Side-chain replacements in an antibody Fv designed against 5-hydroxyisourate hydrolase

The target was 5-hydroxyisourate hydrolase: MAGRLTTHVLDTAQGRPAAKLVISLWRLEGSDRRHLKTVKTNEDGRTGEPLLAAEEMQSGTYELLFAIGTYFIEQGLTGAPAPFLDEVPVRFRIADVNAHYHVPLLTSPWAYSTYRGS

The starting Fv, numbered sequentially along each chain, was: VH: EVQLVESGGGLVQPGGSLRLSCAASGFTFSSHYMNWVRQAPGKGLEWVGQIFTSGVSYTTHYAESVKGRFTISRDDSKNSLYLQMNSLKTEDTAVYYCARYSLFTLDFDYWGQGTTVTVSS VL: DIVMTQTPLSLSVTPGQPASISCKSSQSFPGGYTVLFFNWVLQKPGQSPQRLIYESSERASGVPDRFSGSGSGTDFTLKISRVEAEDVGVYYCMQVYRKTTFGQGTKLEIK

Co-folded model of the target and the binder:
């Protein structure tokens, strides 16, 4: 039995996984933010390893920060020096450390969606 | 063209204070994490600290050797990075560089020319 | 803190000959994440540091193909296939995964 935190990033503008997209994971502790890790998506738009493995799971408030602006500039889909969507935050709570939390992102240069998978 | 220009270095006595600036141009400053790195005379590179972006409330991280004495800040409207150094010690004598962190290559892709801080009696 | 240990600390090379610099980190991360955050920096005499290799093996723009990086786990290597006079300087390995740390530096000189 293992809780874990995972994500998946889909590039809806190009209809494919968002590869090489940088994600940072933060834990919110009152007014403080604690940086836990930074990762890059693989060719499938996933992290390979869980963002939090079973032994790292703790209850609390977390935030994933997706660097989609730099991603779409690199993809050549944003021509301006300043992207409209730059860093996209997704804040969520982990209550059950034995549960799987899947927090994916569907994104284009101008819009994103997220939800909780299982 | 990306440019980073440090200023504000000088001579200061132990226990004193000094504020360094780094003027950035040629890129969207507000979208980049920024770092200070120092190099004591004849020594290697030592990371001083990093400041993140507004998306994470300008969170800062510091090397243990400077924590509690140094404060990193930024003003995105002026494309400027700052290092406030308090309670300076002789071992803080160094050339101080600002460096840009790339969220694409995960390295320090641009470095400034450096500014010299000398802490001595 | 992650400690980066370079060997050798000094290297004297005849022009045209190869050079190799080793760097070991005190920690690694599952799934090869250390590889993504491992970099090499060059400081030429009298100059600011400059990027050389990122993600362990990717050459920065303008870096000649005689430079190559490799490694996995905690062990990383920078190689220069044929050293030239312009390659003199101090080479640092570094990691940016958690609170950036640098190796001690390797001074490369021409015999």
């Amino acid at each position: 039995m293992a809780g874990r935190l995972t994500t998946h990033v889909l590039d809806t503008a190009q209809g494919r996984p968002a590869a090489k997209l940088v994600i940072s994971l933060w834990r919110l502790e009152g007014s403080d933010r604690r940086h836990l890790k930074t990762v890059k998506t693989n060719e499938d738009g996933r992290t390979g390893e869980p963002l939090l493995a079973a032994e790292e799971m703790q209850s609390g408030t977390y935030e994933l920060l997706f660097a989609i602006g730099t991603y779409f500039i690199e993809q050549g889909l944003t021509g301006a020096p300043a992207p409209f969507l730059d860093e996209v935050p997704v804040r969520f709570r982990i209550a059950d450390v034995n549960a799987h939390y899947h927090v994916p992102l569907l994104t284009s240069p101008w819009a994103y969606s997220t939800y909780r998978g299982s | 063209e990306v440019q980073l220009v440090e200023s504000g270095g000088g001579l200061v006595q132990p226990g004193g204070s000094l504020r360094l600036s780094c003027a950035a141009s040629g890129f969207t400053f507000s979208s980049h994490y920024m770092n200070w790195v120092r190099q004591a005379p004849g020594k290697g590179l030592e990371w001083v600290g990093q400041i993140f972006t507004s998306g994470v409330s300008y969170t800062t991280h510091y090397a243990e050797s400077v924590k509690g004495r140094f404060t990193i800040s930024r003003d995105d409207s002026k494309n400027s990075l700052y290092l406030q150094m308090n309670s300076l010690k002789t071992e803080d004598t160094a050339v101080y560089y600002c460096a840009r962190y790339s969220l694409f290559t995960l390295d320090f892709d641009y470095w400034g020319q450096g500014t010299t801080v000398t802490v001595s009696s | 803190d992650i400690v980066m240990t370079q060997t050798p600390l000094s290297l004297s090379v005849t022009p045209g000959q190869p050079a190799s610099i080793s760097c070991k980190s005190s920690q690694s991360f599952p799934g090869g994440y250390t590889v993504l955050f491992f970099n090499w920096v060059l400081q030429k005499p009298g100059q600011s540091p400059q990027r050389l290799i990122y993600e362990s093996s990717e050459r920065a723009s303008g870096v000649p193909d005689r430079f190559s990086g490799s490694g996995s786990g905690t062990d990383f290597t920078l190689k220069i296939s044929r050293v030239e006079a312009e390659d003199v300087g101090v080479y640092y390995c570094m990691q940016v995964y958690r609170k950036t740390t640098f190796g001690q530096g390797t001074k490369l000189e021409i015999k």

Every structure and binding outcome described here came from prediction rather than measurement.

The first step combined heavy Val56Ile with light Glu55Tyr. The valine lay against target Trp26 and Arg33, and the glutamate formed a salt bridge with target Lys40. Predicted binding showed a loss relative to the start, which remained the working design. The variant could not be placed reliably; removing the charge pair may have mattered, but neither replacement was tested alone.

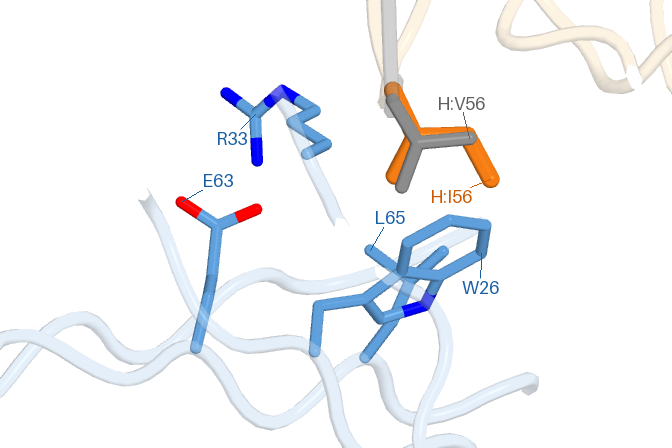
Heavy Val56Ile overlaid on the earlier pose, with the old side chain gray, the new one orange, and target Trp26, Arg33, Glu63 and Leu65 blue. Only one of the repeated predictions is pictured each time, with dashes for its possible hydrogen bonds; some don't hold up in repeat predictions, and the text doesn't count them.

Heavy Phe104Met altered a CDR-H3 residue that rested on target Glu74 and hydrogen-bonded through its backbone to target Lys40. The replacement weakened predicted binding. No dependable pose emerged, although a flexible chain might cover this helical surface less well than a ring.

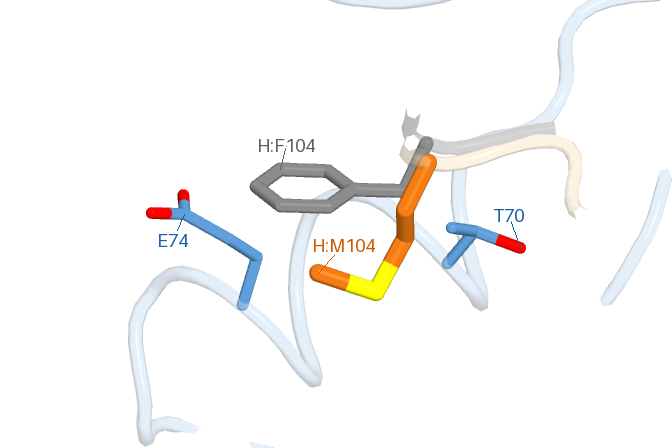
Heavy Phe104Met beside target Thr70 and Glu74.

Heavy Phe104Tyr, at the same site, was evaluated next. This binder was predicted to bind more weakly than the working design. Its placement was uncertain, but the result suggested that even an added hydroxyl was poorly accommodated.

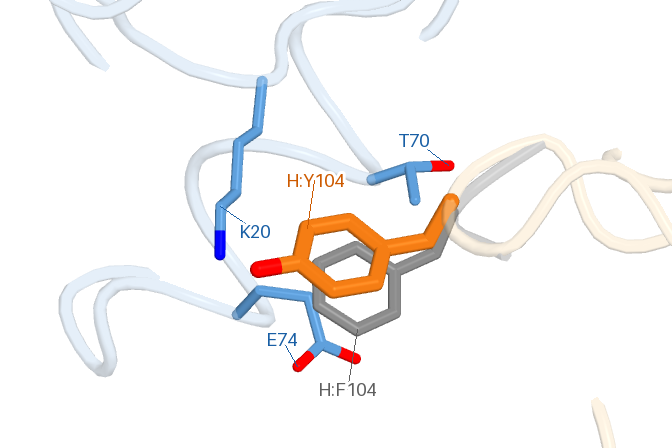
Heavy Phe104Tyr with target Lys20, Thr70 and Glu74.

Heavy Phe104Asp was then paired with heavy Leu103Phe, whose leucine touched target Val22. With both, the modelled hold on the target loosened. Contacts could not be assigned; repulsion from target Glu74 and crowding by the new ring were both possible.

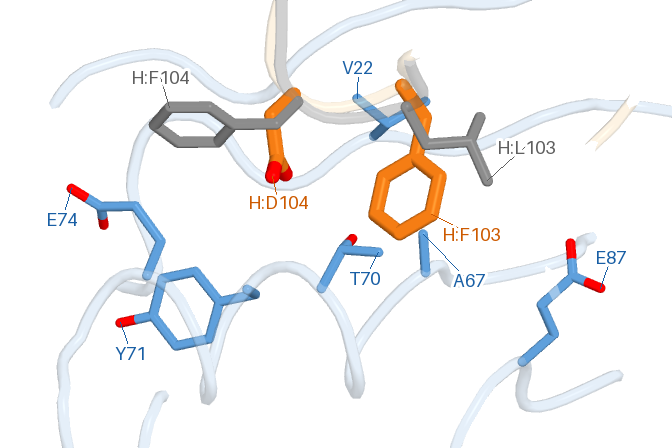
Heavy Leu103Phe and Phe104Asp overlaid on the earlier pose, near target Val22, Ala67, Thr70 and Glu74.

Heavy Val56Ile, beside target Trp26 and Arg33, was next combined with light Tyr97Phe, where the tyrosine grazed target Lys37 and Thr38. The predicted complex appeared less stable than that of the working design. Its geometry was unresolved, and although both variants containing heavy Ile56 had lost ground, neither isolated it.

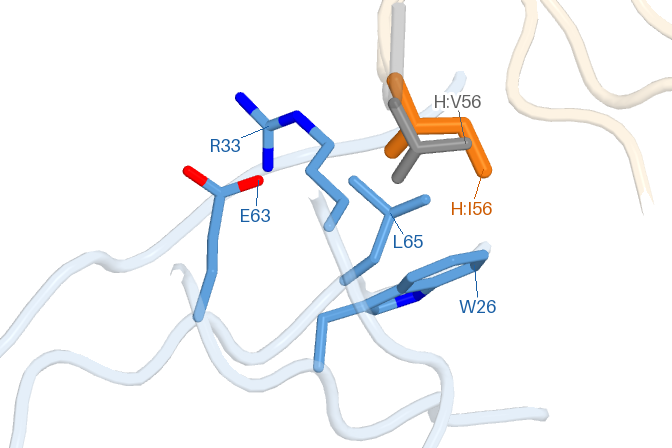
Heavy Val56Ile overlaid on the earlier pose, among target Trp26, Arg33, Glu63 and Leu65.

Light Gly31Asn and light Tyr97Leu changed residues that only brushed the target, the glycine at Glu49 and the tyrosine at Lys37 and Thr38. The result was a loss in computed binding. Without a trustworthy pose, the contacts offered no explanation.

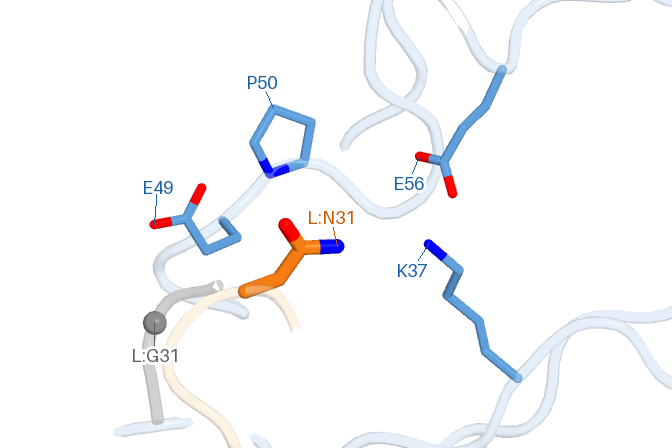
Light Gly31Asn overlaid on the earlier pose, near target Lys37, Glu49, Pro50 and Glu56.

Light Tyr33Asn replaced a CDR-L1 residue that lay on target Val39 and hydrogen-bonded to the backbone of target Thr47. It greatly strengthened predicted binding and entered the working design. The asparagine merely skimmed target Val39, Lys40 and Thr47, so its contacts did not explain the gain. Possibly the bulky ring had hindered the seating of neighbouring loops.

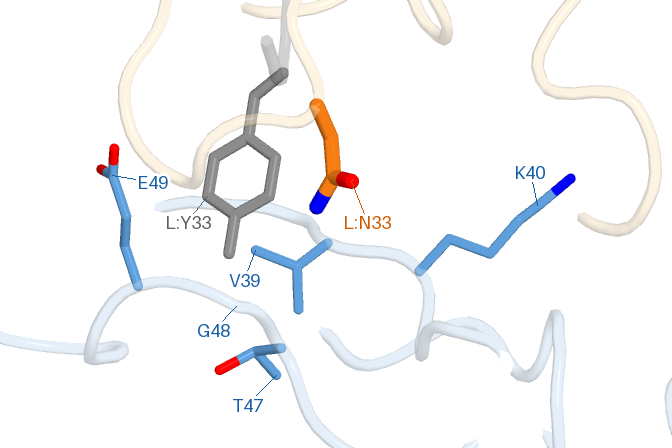
Light Tyr33Asn with target Val39, Lys40 and Thr47.

Heavy Gly55Val was evaluated in CDR-H2, where the glycine scarcely reached target Arg33 and Glu63. This binder was predicted to bind more strongly and became the working design. The valine settled against target Leu65, Glu87 and Pro89, while heavy Tyr33 and Leu103 gained packing against Glu87. A small branched side chain probably filled vacant space over the target's strands.

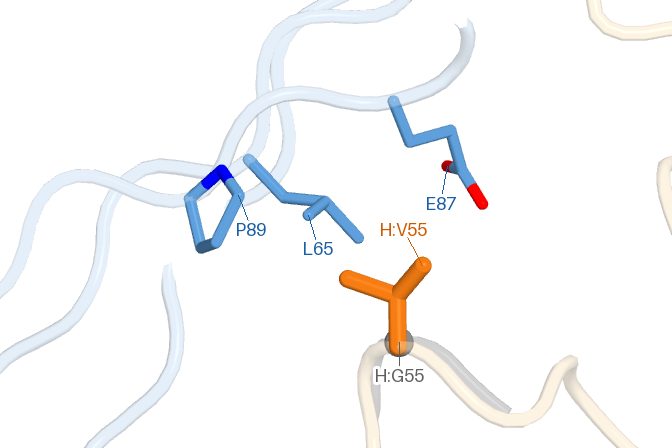
Heavy Gly55Val with target Leu65, Glu87 and Pro89.

Light Gly31Ser was introduced with light Arg98Lys. The glycine lay at the edge of target Thr47 and Glu49, and the arginine hydrogen-bonded to the backbone of target Leu36. The modelled hold tightened, and both replacements were carried forward. Neither new residue kept a persistent target contact, leaving the gain unexplained and attributable only to the pair.

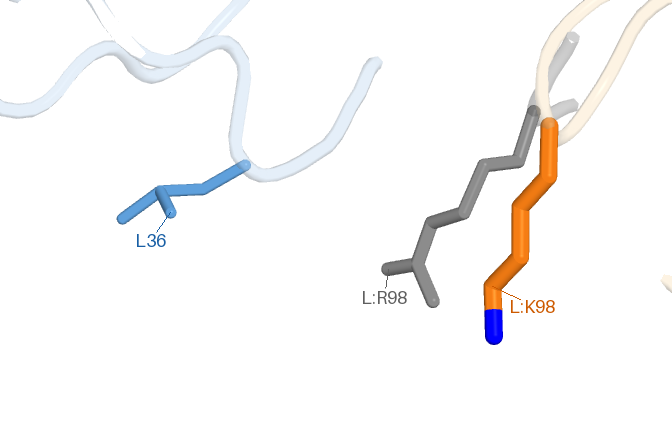
Light Arg98Lys beside target Leu36.

Light Phe37Ile removed a ring that rested on target Thr38. Carrying it, the predicted complex appeared less stable than that of the working design. Isoleucine made no lasting target contact, probably for lack of reach, and a new hydrogen bond from light Ser31 to target Glu49 apparently did not compensate.

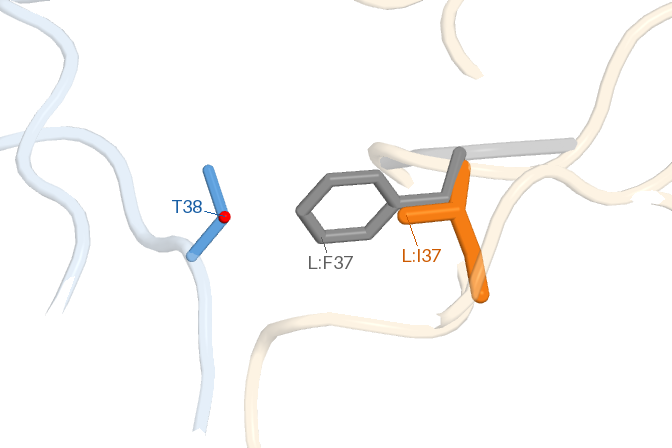
Light Phe37Ile beside target Thr38.

Heavy Ser31Asn and light Glu55Ile changed, respectively, a hydrogen-bond partner of target Asp86 and the salt-bridge partner of target Lys40. Predicted binding showed a large loss. No reliable pose was obtained. As in the first step, the charge opposite Lys40 had been removed, a plausible cause that could not be separated from the accompanying replacement.

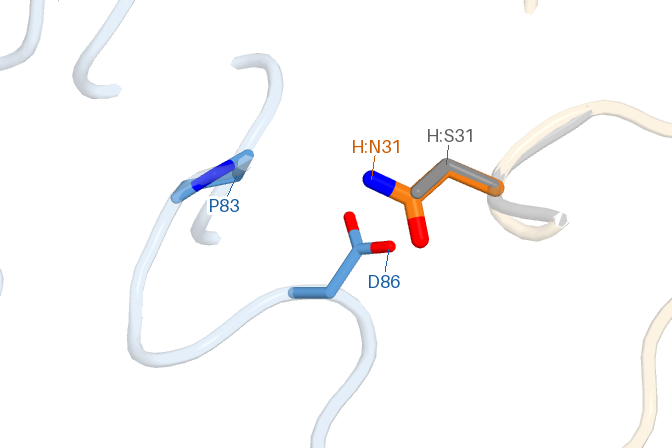
Heavy Ser31Asn overlaid on the earlier pose, near target Pro83 and Asp86.

Heavy Phe52Asn replaced a ring lying against target Trp26. It sharply weakened computed binding. Asparagine hardly reached the tryptophan, heavy Thr59 lost its packing there, and heavy Tyr33 lost both its hydrogen bond and its packing with target Glu87. The phenylalanine therefore seemed to support the surrounding interface as well as its own contact.

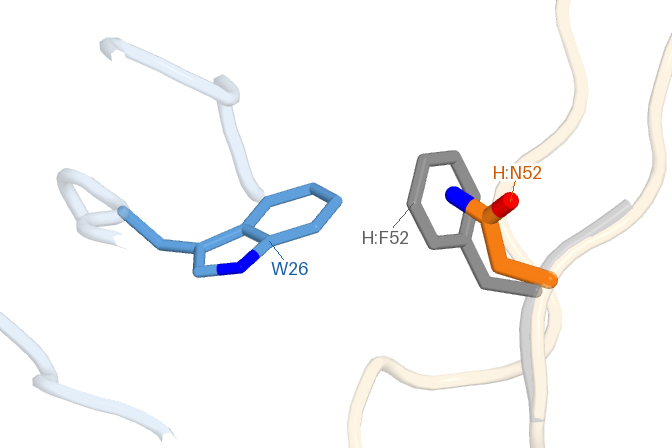
Heavy Phe52Asn beside target Trp26.

The next step evaluated heavy Tyr33Phe, at the tyrosine that leaned on and hydrogen-bonded to target Glu87. This binder was predicted to bind far more weakly than the working design. Phenylalanine only grazed Glu87, and heavy Leu103 also lost its packing there. Since only the hydroxyl had been removed, its hydrogen bond probably organised this patch.

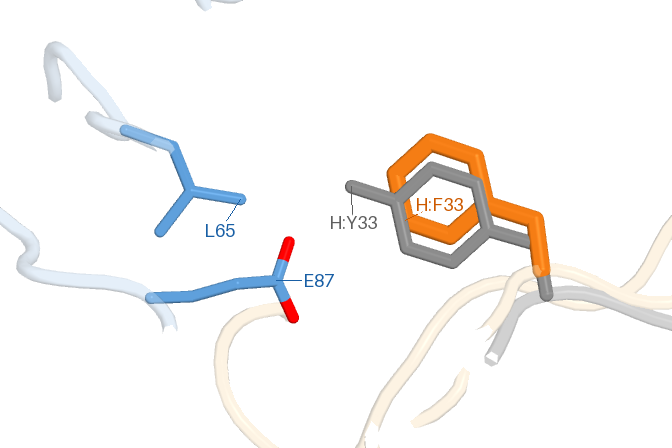
Heavy Tyr33Phe with target Leu65 and Glu87.

Heavy Phe52Met again changed the ring beside target Trp26. With it, the modelled hold loosened greatly. Methionine still lay against the tryptophan, but heavy Val55 lost its packing on target Leu65. Together with the asparagine result, this suggested that the site needed the rigid shape of a ring as well as hydrophobicity.

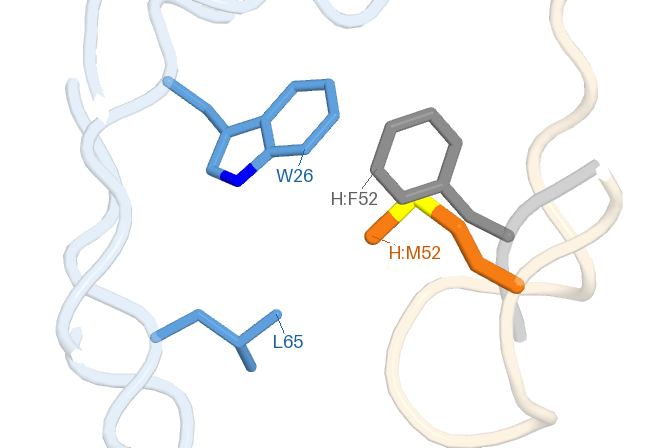
Heavy Phe52Met with target Trp26 and Leu65.

Heavy Tyr33Glu and light Leu36Ser replaced the tyrosine bonded to target Glu87 and a leucine resting against target Lys40. The predicted complex appeared far less stable than that of the working design. Its arrangement was uncertain; repulsion between glutamates and the loss of nonpolar cover for the lysine could each have contributed.

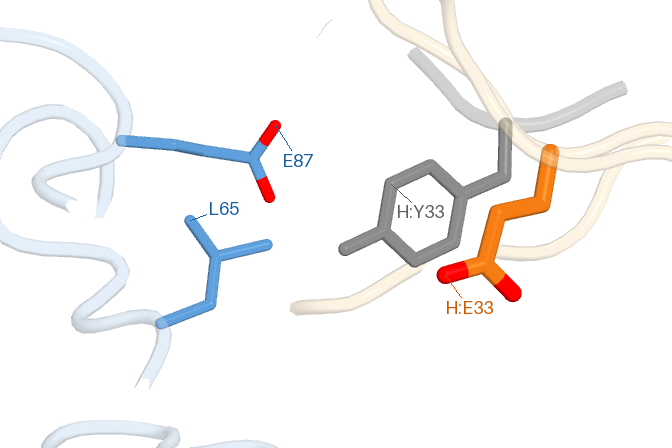
Heavy Tyr33Glu with target Leu65 and Glu87.

Heavy Thr59Phe and light Phe37Ser altered residues touching target Trp26 and Thr38, respectively. The outcome was a loss in predicted binding. The new phenylalanine reached target Trp26 and Arg33, whereas the serine had no consistent target contact. This echoed light Phe37Ile, although a cost from the heavy-chain replacement could not be excluded.

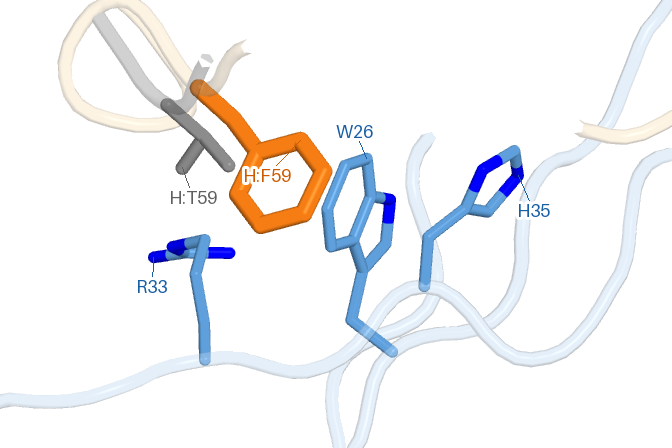
Heavy Thr59Phe with target Trp26, Arg33 and His35.

Heavy Ser57Asp changed a serine that only brushed target Arg33 in the working design. It left predicted binding about as it was and was not retained. Aspartate lay against Arg33 and formed a salt bridge with it, a benefit perhaps offset by the cost of stripping water from both charges.

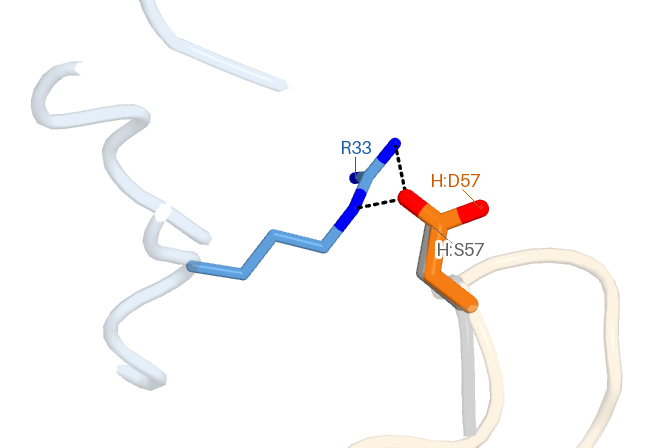
Heavy Ser57Asp beside target Arg33.

The best design overall carried heavy Gly55Val with light Gly31Ser, Tyr33Asn and Arg98Lys. Its interface was modelled with confidence, and its predicted binding was far stronger than that of the start.

Its sequence was: VH: EVQLVESGGGLVQPGGSLRLSCAASGFTFSSHYMNWVRQAPGKGLEWVGQIFTSVVSYTTHYAESVKGRFTISRDDSKNSLYLQMNSLKTEDTAVYYCARYSLFTLDFDYWGQGTTVTVSS VL: DIVMTQTPLSLSVTPGQPASISCKSSQSFPSGNTVLFFNWVLQKPGQSPQRLIYESSERASGVPDRFSGSGSGTDFTLKISRVEAEDVGVYYCMQVYKKTTFGQGTKLEIK

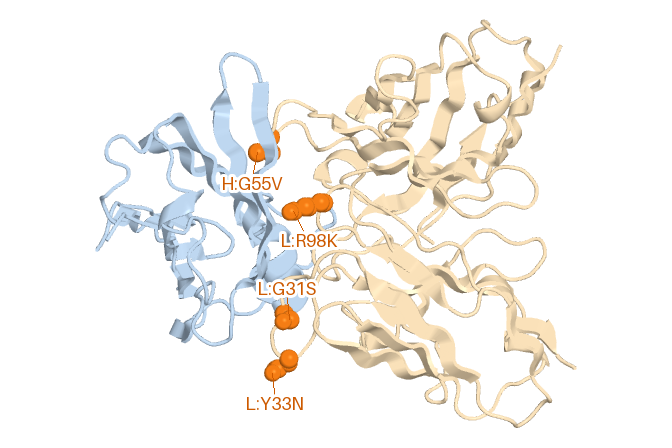
The whole final complex, with the target pale blue, the binder pale orange and side chains differing from the start as orange spheres.

Taken together, the predictions favored phenylalanine at heavy 52 against target Trp26, tyrosine with its hydroxyl at heavy 33 against target Glu87, and a compact nonpolar residue, valine, at heavy 55 over target Leu65 and Pro89. They also favored phenylalanine at heavy 104 and light 37, facing target Glu74 and Thr38, and asparagine over tyrosine at light 33. Support came only from paired replacements for light Glu55 and Leu36 around target Lys40, heavy Ser31 at target Asp86, the nonpolar heavy Val56 and Leu103, and light Ser31 with Lys98. Hydrogen bonds from heavy Thr28 and Thr53 and packing by heavy Leu106 also lined the modelled interface but were never varied.

The predictions argued against replacing the favored rings, even with close analogues, and more tentatively against placing acids near target Glu74 or Glu87 or removing the acid opposite target Lys40. An added salt bridge to target Arg33 brought no evident predicted benefit.